Target, the HTH-type transcriptional regulator McbR from Actinomycetes: MNPPPTQSKKRGSLSAKVEVQVREQILSKQLAAGSVVRPEDVGRELGVSQTPAREALQTLKSEGFLTTKPGVGFVVASLTAQDIRDIFSAHALVAGEIASRAVSNSSEEQVNELEAVHFELLAAAKRHDWQSVEERNHAFHRQITHMANSPKLAHILGIISRYVPRSFYSSVGGWVDASAHDHEAITAAFREQDSAKARAAMATHMTNAGELLAESFARRAD

Starting design, a 64-residue minibinder: SDDELSKDDLIYMAFFMSFFMSWNEDAYLDSLGLDEEEKEEMRKFFSKNRRKFYKYVDKELKKE

Structure prediction before any mutation:
């Protein structure tokens, strides 16, 4: 007799694993709009039981990634380039508010440290050290979120981030607006203690990324 | 529109991936109610394809 699987006591983490995997399949168009998604098939594919798989699909339905059809089950919802633009409009509003509050709460020492991280990021980018760019960008964002001291806004931003396509940016030939310019504008707003400028610069950063991703997403055939 | 990518295009794409996607990914993972070990596992899952692309860019940039 096989012992029951030794797994974490966190059914939520198994459901989160399924959510992440299926959401990425939908956003990458590996699961095309109109496709039927069954808990038993997902569970088999991902090595989880049907219960956390079904819970994940209910969550994806509540998020608008899936719909239900009577007699059929879960069906992949349509996602358009305009939907991506709308998501990034929400991103821009929330991230802009976080940046504005971060400026209002910042000390001179915190602004100096943020500026140092910005220069470290530019140096890494100059050397094409992409892993260091990731690490410095993470530090930049974490410092802004910390200064904003608004954990529910940070959580909401995380929820919105679930809708961001992650596999299409490589097909944006002919244009990439380097976010180093956006970082410079954000950093300057902190130096100037200008909350409105920080809000606008962060919002512009999100809107530019959203337009790029929306265009890439539209070019990918279903 | 031309499918050939210049070295500058590759640099811009790698910068976009490293800069924007890493930040957005952290916010996403933080929202899932997971412990740090679980989040790290998912970071590794997301970063694998980015690492492959960075290696590809590095090779292309070194060509004469």
């Amino acid at each position: 007799m096989n012992p029951p699987p030794t797994q974490s006591k966190k059914r939520g983490s198994l459901s989160a694993k399924v959510e992440v995997q299926v959401r990425e399949q939908i956003l990458s168009k590996q699961l095309a709009a109109g496709s039927v998604v069954r808990p038993e098939d997902v569970g088999r594919e991902l090595g989880v039981s049907q219960t956390p798989a079904r819970e994940a699909l209910q969550t994806l339905k509540s998020e608008g990634f899936l719909t239900t059809k009577p007699g059929v089950g879960f069906v992949v919802a349509s996602l358009t380039a305009q939907d991506i633009r709308d998501i990034f409009s929400a991103h821009a509003l929330v991230a802009g508010e976080i940046a504005s509050r971060a400026v209002s709460n910042s000390s001179e020492e915190q602004v100096n440290e943020l500026e140092a991280v910005h220069f470290e990021l530019l140096a890494a980018a100059k050397r094409h050290d992409w892993q260091s760019v990731e690490e410095r960008n993470h530090a930049f964002h974490r410092q802004i979120t910390h200064m904003a001291n608004s954990p529910k806004l940070a959580h909401i931003l995380g929820i919105i981030s679930r809708y961001v396509p992650r596999s299409f940016y490589s097909s944006v030939g002919g244009w990439v607006d380097a976010s180093a310019h956006d970082h410079e504008a954000i950093t300057a707003a902190f130096r100037e203690q200008d909350s409105a400028k920080a809000r606008a610069a962060m919002a512009t950063h999100m809107t530019n990324a959203g337009e790029l991703l929306a265009e890439s997403f539209a070019r990918r055939a279903d | 529109s031309d499918d050939e990518l210049s070295k500058d295009d590759l640099i811009y794409m790698a910068f976009f991936m490293s800069f924007f996607m890493s930040w957005n990914e952290d916010a996403y993972l933080d929202s899932l109610g997971l412990d740090e070990e679980e989040k790290e596992e998912m970071r590794k899952f997301f970063s694998k394809n980015r690492r492959k692309f960075y290696k590809y860019v590095d090779k292309e940039l070194k060509k004469e």

The site combined hydrophobic target residues such as Phe88, Leu121, Trp130 and Met206 with polar ones such as Glu134, Asn137, Arg162 and His183. The binder's first helix supplied most of the interface, supported by the second. All structures and binding effects described here were computed, not measured.

Changing binder phenylalanine 19 to aspartate raised predicted affinity over the starting design. In the first helix, the ring had rested against target Leu121, Asn137, His183 and His205. Aspartate kept a backbone hydrogen bond to target Asn137 and added hydrogen bonds to Asn137 and His183, suggesting that these polar neighbors preferred a bonding partner to a hydrophobic ring. This variant became the current lead.

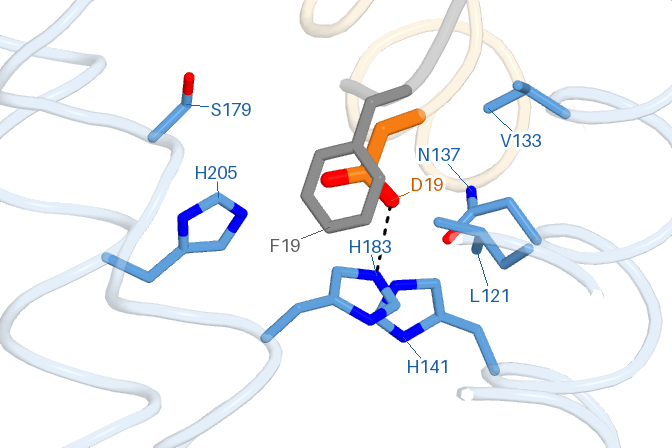
Binder phenylalanine 19 (gray) to aspartate (orange), with target residues (blue) including Leu121, Asn137, His183 and His205. The close-ups each come from a single predicted structure, whose polar contacts are dashed; a bond that most other predictions lack is treated as absent in the text.

The predicted effect of binder serine 31 to glutamate was strongly negative. Serine, late in the first helix, had touched target Gly158 and hydrogen-bonded to Arg162 through both backbone and side chain. Glutamate bonded to target His155 instead, apparently a poor exchange, and was not kept.

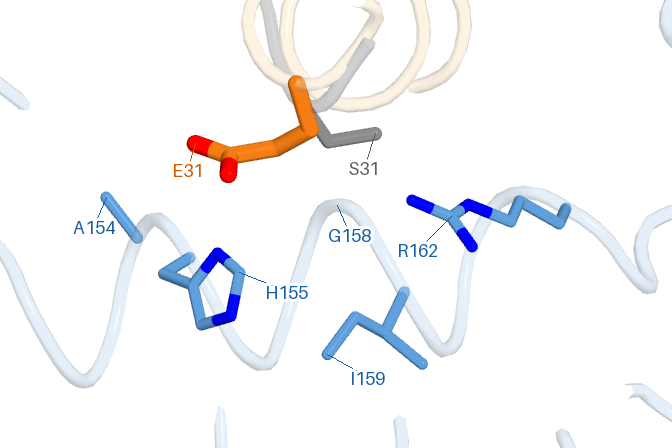
Binder serine 31 to glutamate, with target His155, Gly158 and Arg162.

A variant combining binder serine 31 to asparagine with phenylalanine 46 to valine was predicted to bind far worse. It could not be placed reliably on the target. The substitutions removed both the hydroxyl bonded to target Arg162 and a second-helix ring lying against target Val20, Glu24 and Arg166; either loss could have mattered. The current lead stood.

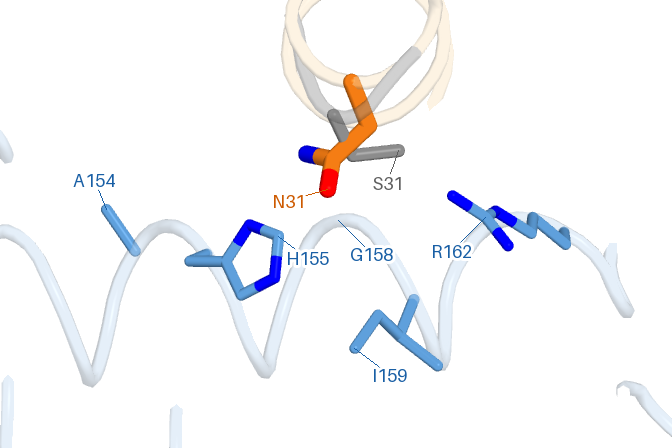
Binder serine 31 to asparagine, with target His155, Gly158 and Arg162.

Binder phenylalanine 15 to isoleucine outperformed the current lead in silico and was carried forward. This first-helix position retained target Leu121 and Ala125 as neighbors and traded Val133 for His183. A compact, branched hydrophobe may have fitted better than the ring, although contacts of nearby binder residues also shifted.

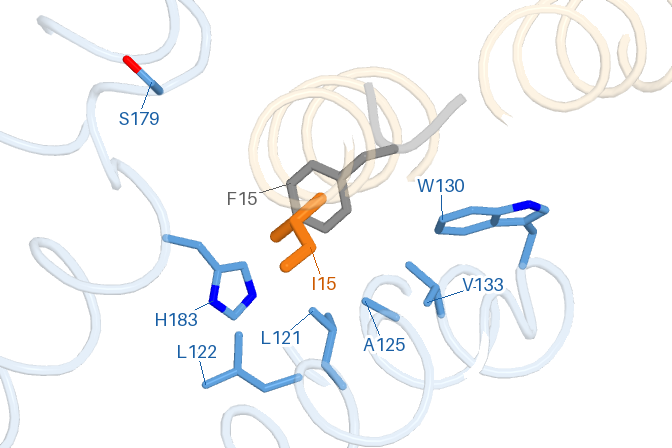
Binder phenylalanine 15 to isoleucine, with target Leu121, Ala125, Val133 and His183.

Changing binder lysine 52 to glutamine left predicted affinity essentially unchanged. Both side chains only grazed target Ser170 from the second helix, so the charge probably contributed little. Lysine was retained.

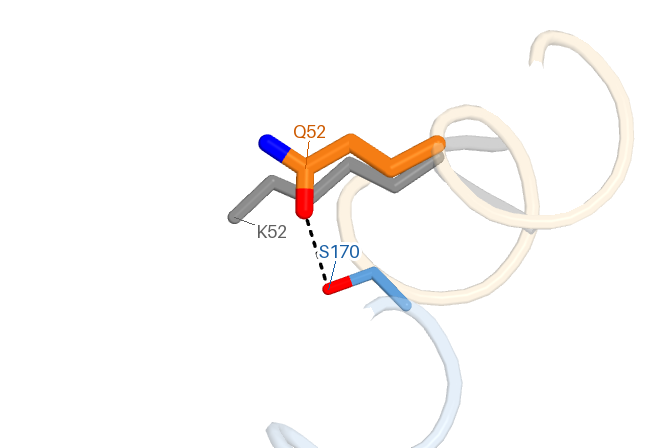
Binder lysine 52 to glutamine, with target Ser170.

With binder leucine 5 to glutamate and isoleucine 15 to tyrosine, predicted affinity fell sharply. Leucine, in the N-terminal loop, had brushed target Trp175 and Val176, whereas glutamate found no lasting partner. Tyrosine hydrogen-bonded to target His118 and His183 and met Leu122, but left Ala125, which both phenylalanine and isoleucine had contacted. Its bulk may have disturbed the helix's fit, though neither substitution was tested alone. Both were discarded.

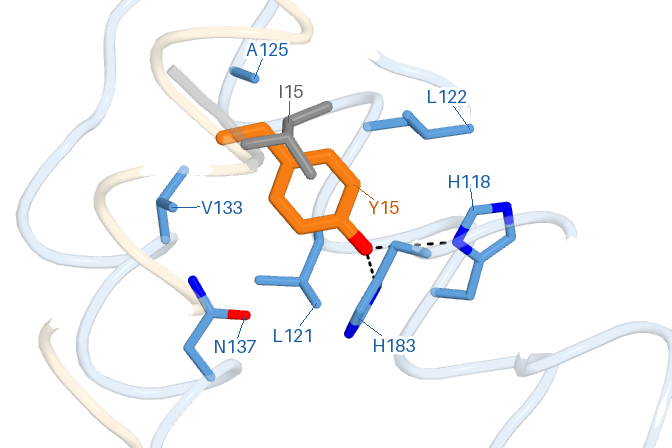
Binder isoleucine 15 to tyrosine, with target His118, Leu121, Ala125 and His183.

Binder leucine 5 to methionine was predicted to be harmless, but no improvement. The flexible side chain turned a glancing contact with target Val176 into closer packing, which seemingly added little at this loop position. The current lead kept leucine.

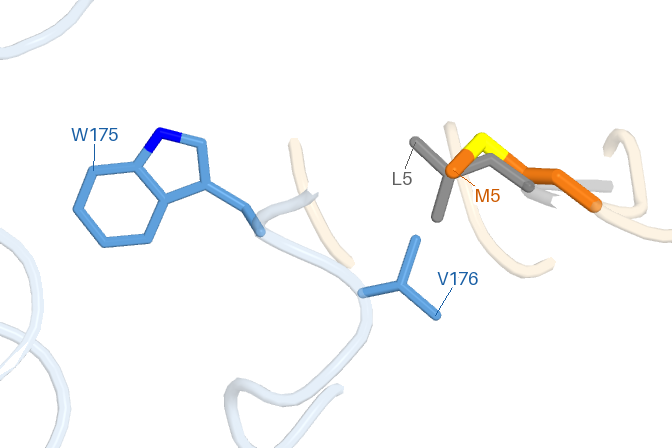
Binder leucine 5 to methionine, with target Trp175 and Val176.

The predicted effect of binder phenylalanine 16 to methionine was neutral. The first-helix ring had lain against target Asp182, His205, Asn208 and Ala209, while methionine only skimmed Ser179, Asp182, His205 and Leu212. The contacts did not explain why looser packing was tolerated. Phenylalanine stayed.

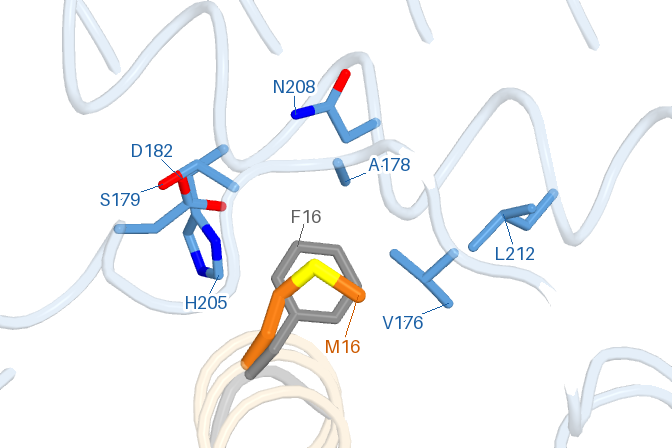
Binder phenylalanine 16 to methionine, with target Asp182, His205, Asn208 and Leu212.

The variant changing binder aspartate 35 to asparagine was predicted to bind about as well as the current lead and was not adopted. Neutralizing this residue in the loop between the helices removed a salt bridge to target Lys9, suggesting that the ion pair was dispensable.

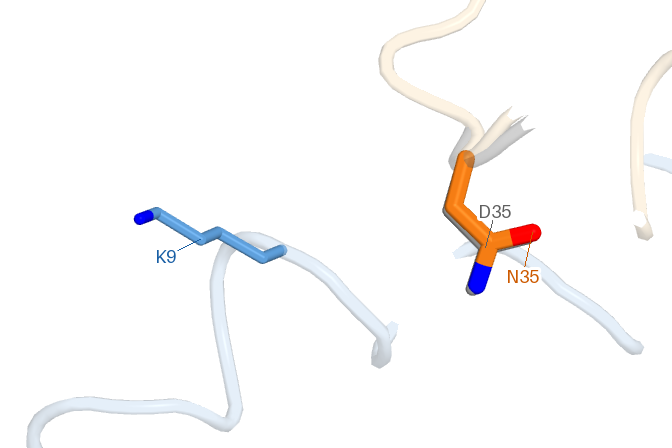
Binder aspartate 35 to asparagine, with target Lys9.

Together, binder leucine 32 to histidine and arginine 50 to lysine underperformed in silico and were dropped. In the first helix, histidine hydrogen-bonded to target Glu19 and Arg162, which leucine had scarcely reached. In the second, lysine preserved the salt bridge to target Glu134. However, binder Phe20, Trp23 and Tyr28 lost packing against target Leu213, Ile98 and Arg23, respectively, which may have outweighed the new bonds.

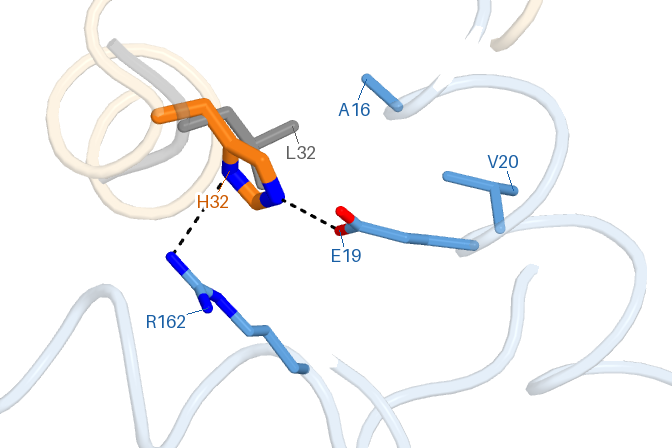
Binder leucine 32 to histidine, with target Glu19, Val20 and Arg162.

Binder methionine 21 to tyrosine was predicted to be harmful. Midway along the first helix, methionine had rested on target Tyr169. Tyrosine instead met target Arg166 and Phe168 and hydrogen-bonded to the Pro165 backbone, while binder Met17 and Phe20 also lost contact with target Tyr169. The rigid ring may have been unable to reproduce the fit of a long, flexible chain, and methionine was retained.

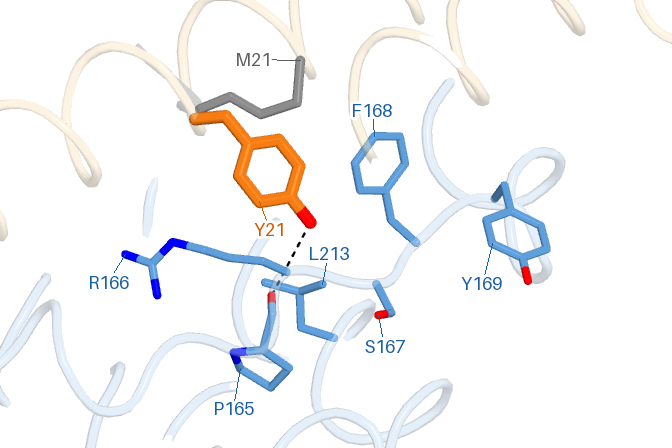
Binder methionine 21 to tyrosine, with target Pro165, Arg166, Phe168 and Tyr169.

Predicted affinity held steady on changing binder aspartate 26 to glutamate. The longer first-helix side chain still touched target His138 but no longer hydrogen-bonded to it. Either that bond mattered little, or a new one between binder Glu25 and target Tyr169 compensated. The current lead was unchanged.

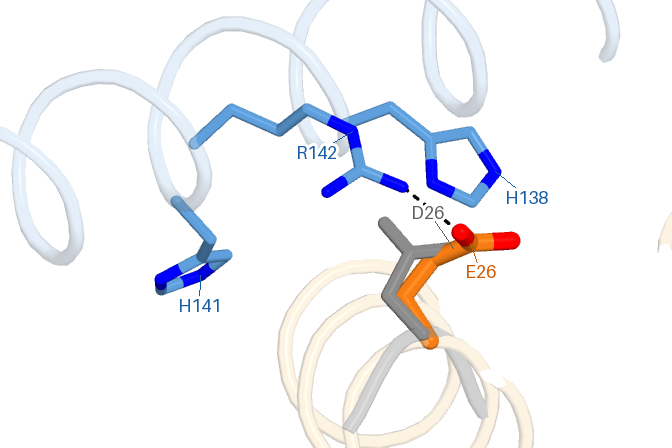
Binder aspartate 26 to glutamate, with target His138, His141 and Arg142.

Pairing binder phenylalanine 20 to histidine with valine 57 to proline had a large negative predicted effect. No dependable model of the complex emerged, and the variant was set aside. Phenylalanine had occupied a hydrophobic patch including target Phe88, Val164, Met206 and Leu213, and valine had contacted target Trp130. Histidine may have been too polar for that patch, or proline may have disrupted the second helix; the effects could not be separated.

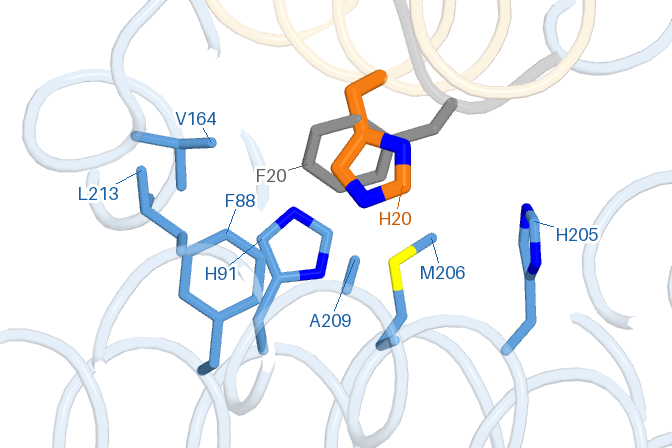
Binder phenylalanine 20 to histidine, with target Phe88, Val164, Met206 and Leu213.

Binder methionine 21 to leucine with alanine 27 to valine, both in the first helix, lowered predicted affinity. Leucine lost target Tyr169 and only brushed Arg166, while valine kept target Leu157 and added Gly158. The lost contact echoed the tyrosine substitution at position 21, but crowding by valine was also possible. Neither was kept.

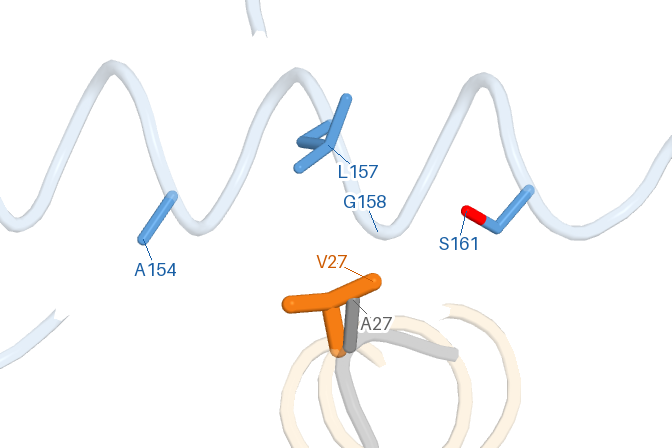
Binder alanine 27 to valine, with target Leu157, Gly158 and Ser161.

A variant changing binder methionine 13 to alanine and tyrosine 56 to aspartate was predicted to bind better and became the current lead. Methionine had contacted target Val176, and alanine met both Trp175 and Val176. Position 56, in the second helix, merely exchanged a faint contact with target Gly174 for one with Val172. Binder Tyr12 also gained a hydrogen bond to target Glu184. Alanine may have let the first helix settle closer, but neither substitution could be credited alone.

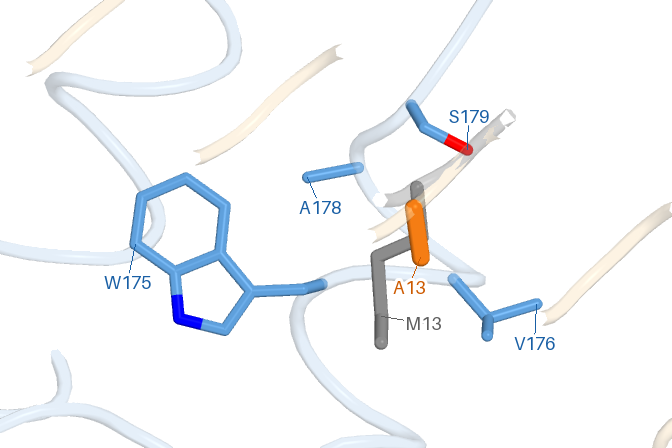
Binder methionine 13 to alanine, with target Trp175 and Val176.

That variant, carrying binder Ala13, Ile15, Asp19 and Asp56, was the best overall. It had a confidently modelled interface and was predicted to bind far better than the starting design.

Final design: SDDELSKDDLIYAAIFMSDFMSWNEDAYLDSLGLDEEEKEEMRKFFSKNRRKFYKDVDKELKKE

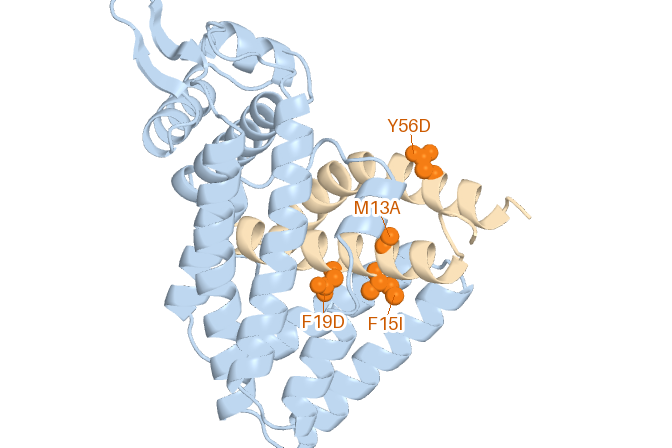
The final complex, with the target pale blue, the binder pale orange and side chains that differ from the start as orange spheres.

Against McbR, the predictions favored a first helix that matched polar and hydrophobic patches in turn. Its preferred polar residues were aspartate at 19, finally hydrogen-bonded to target His141 and His205, and serine at 31, bonded to target Arg162. Hydrophobic packing favored compact isoleucine at 15 and flexible methionine at 21, with less direct support for phenylalanine at 20 and for alanine at 13 paired with aspartate at 56. Binder Trp23 and Tyr28 supplied aromatic packing, and Asn24 supplied hydrogen bonds, but none was varied. Binder positions 5, 16, 26, 35 and 52 tolerated modest changes. The predictions argued against glutamate at 31 and tyrosine at 21 and, from paired substitutions only, chiefly cautioned against tyrosine at 15, histidine at 20, a smaller residue at 46 and proline at 57. New hydrogen bonds did not reliably raise predicted affinity when established contacts were lost.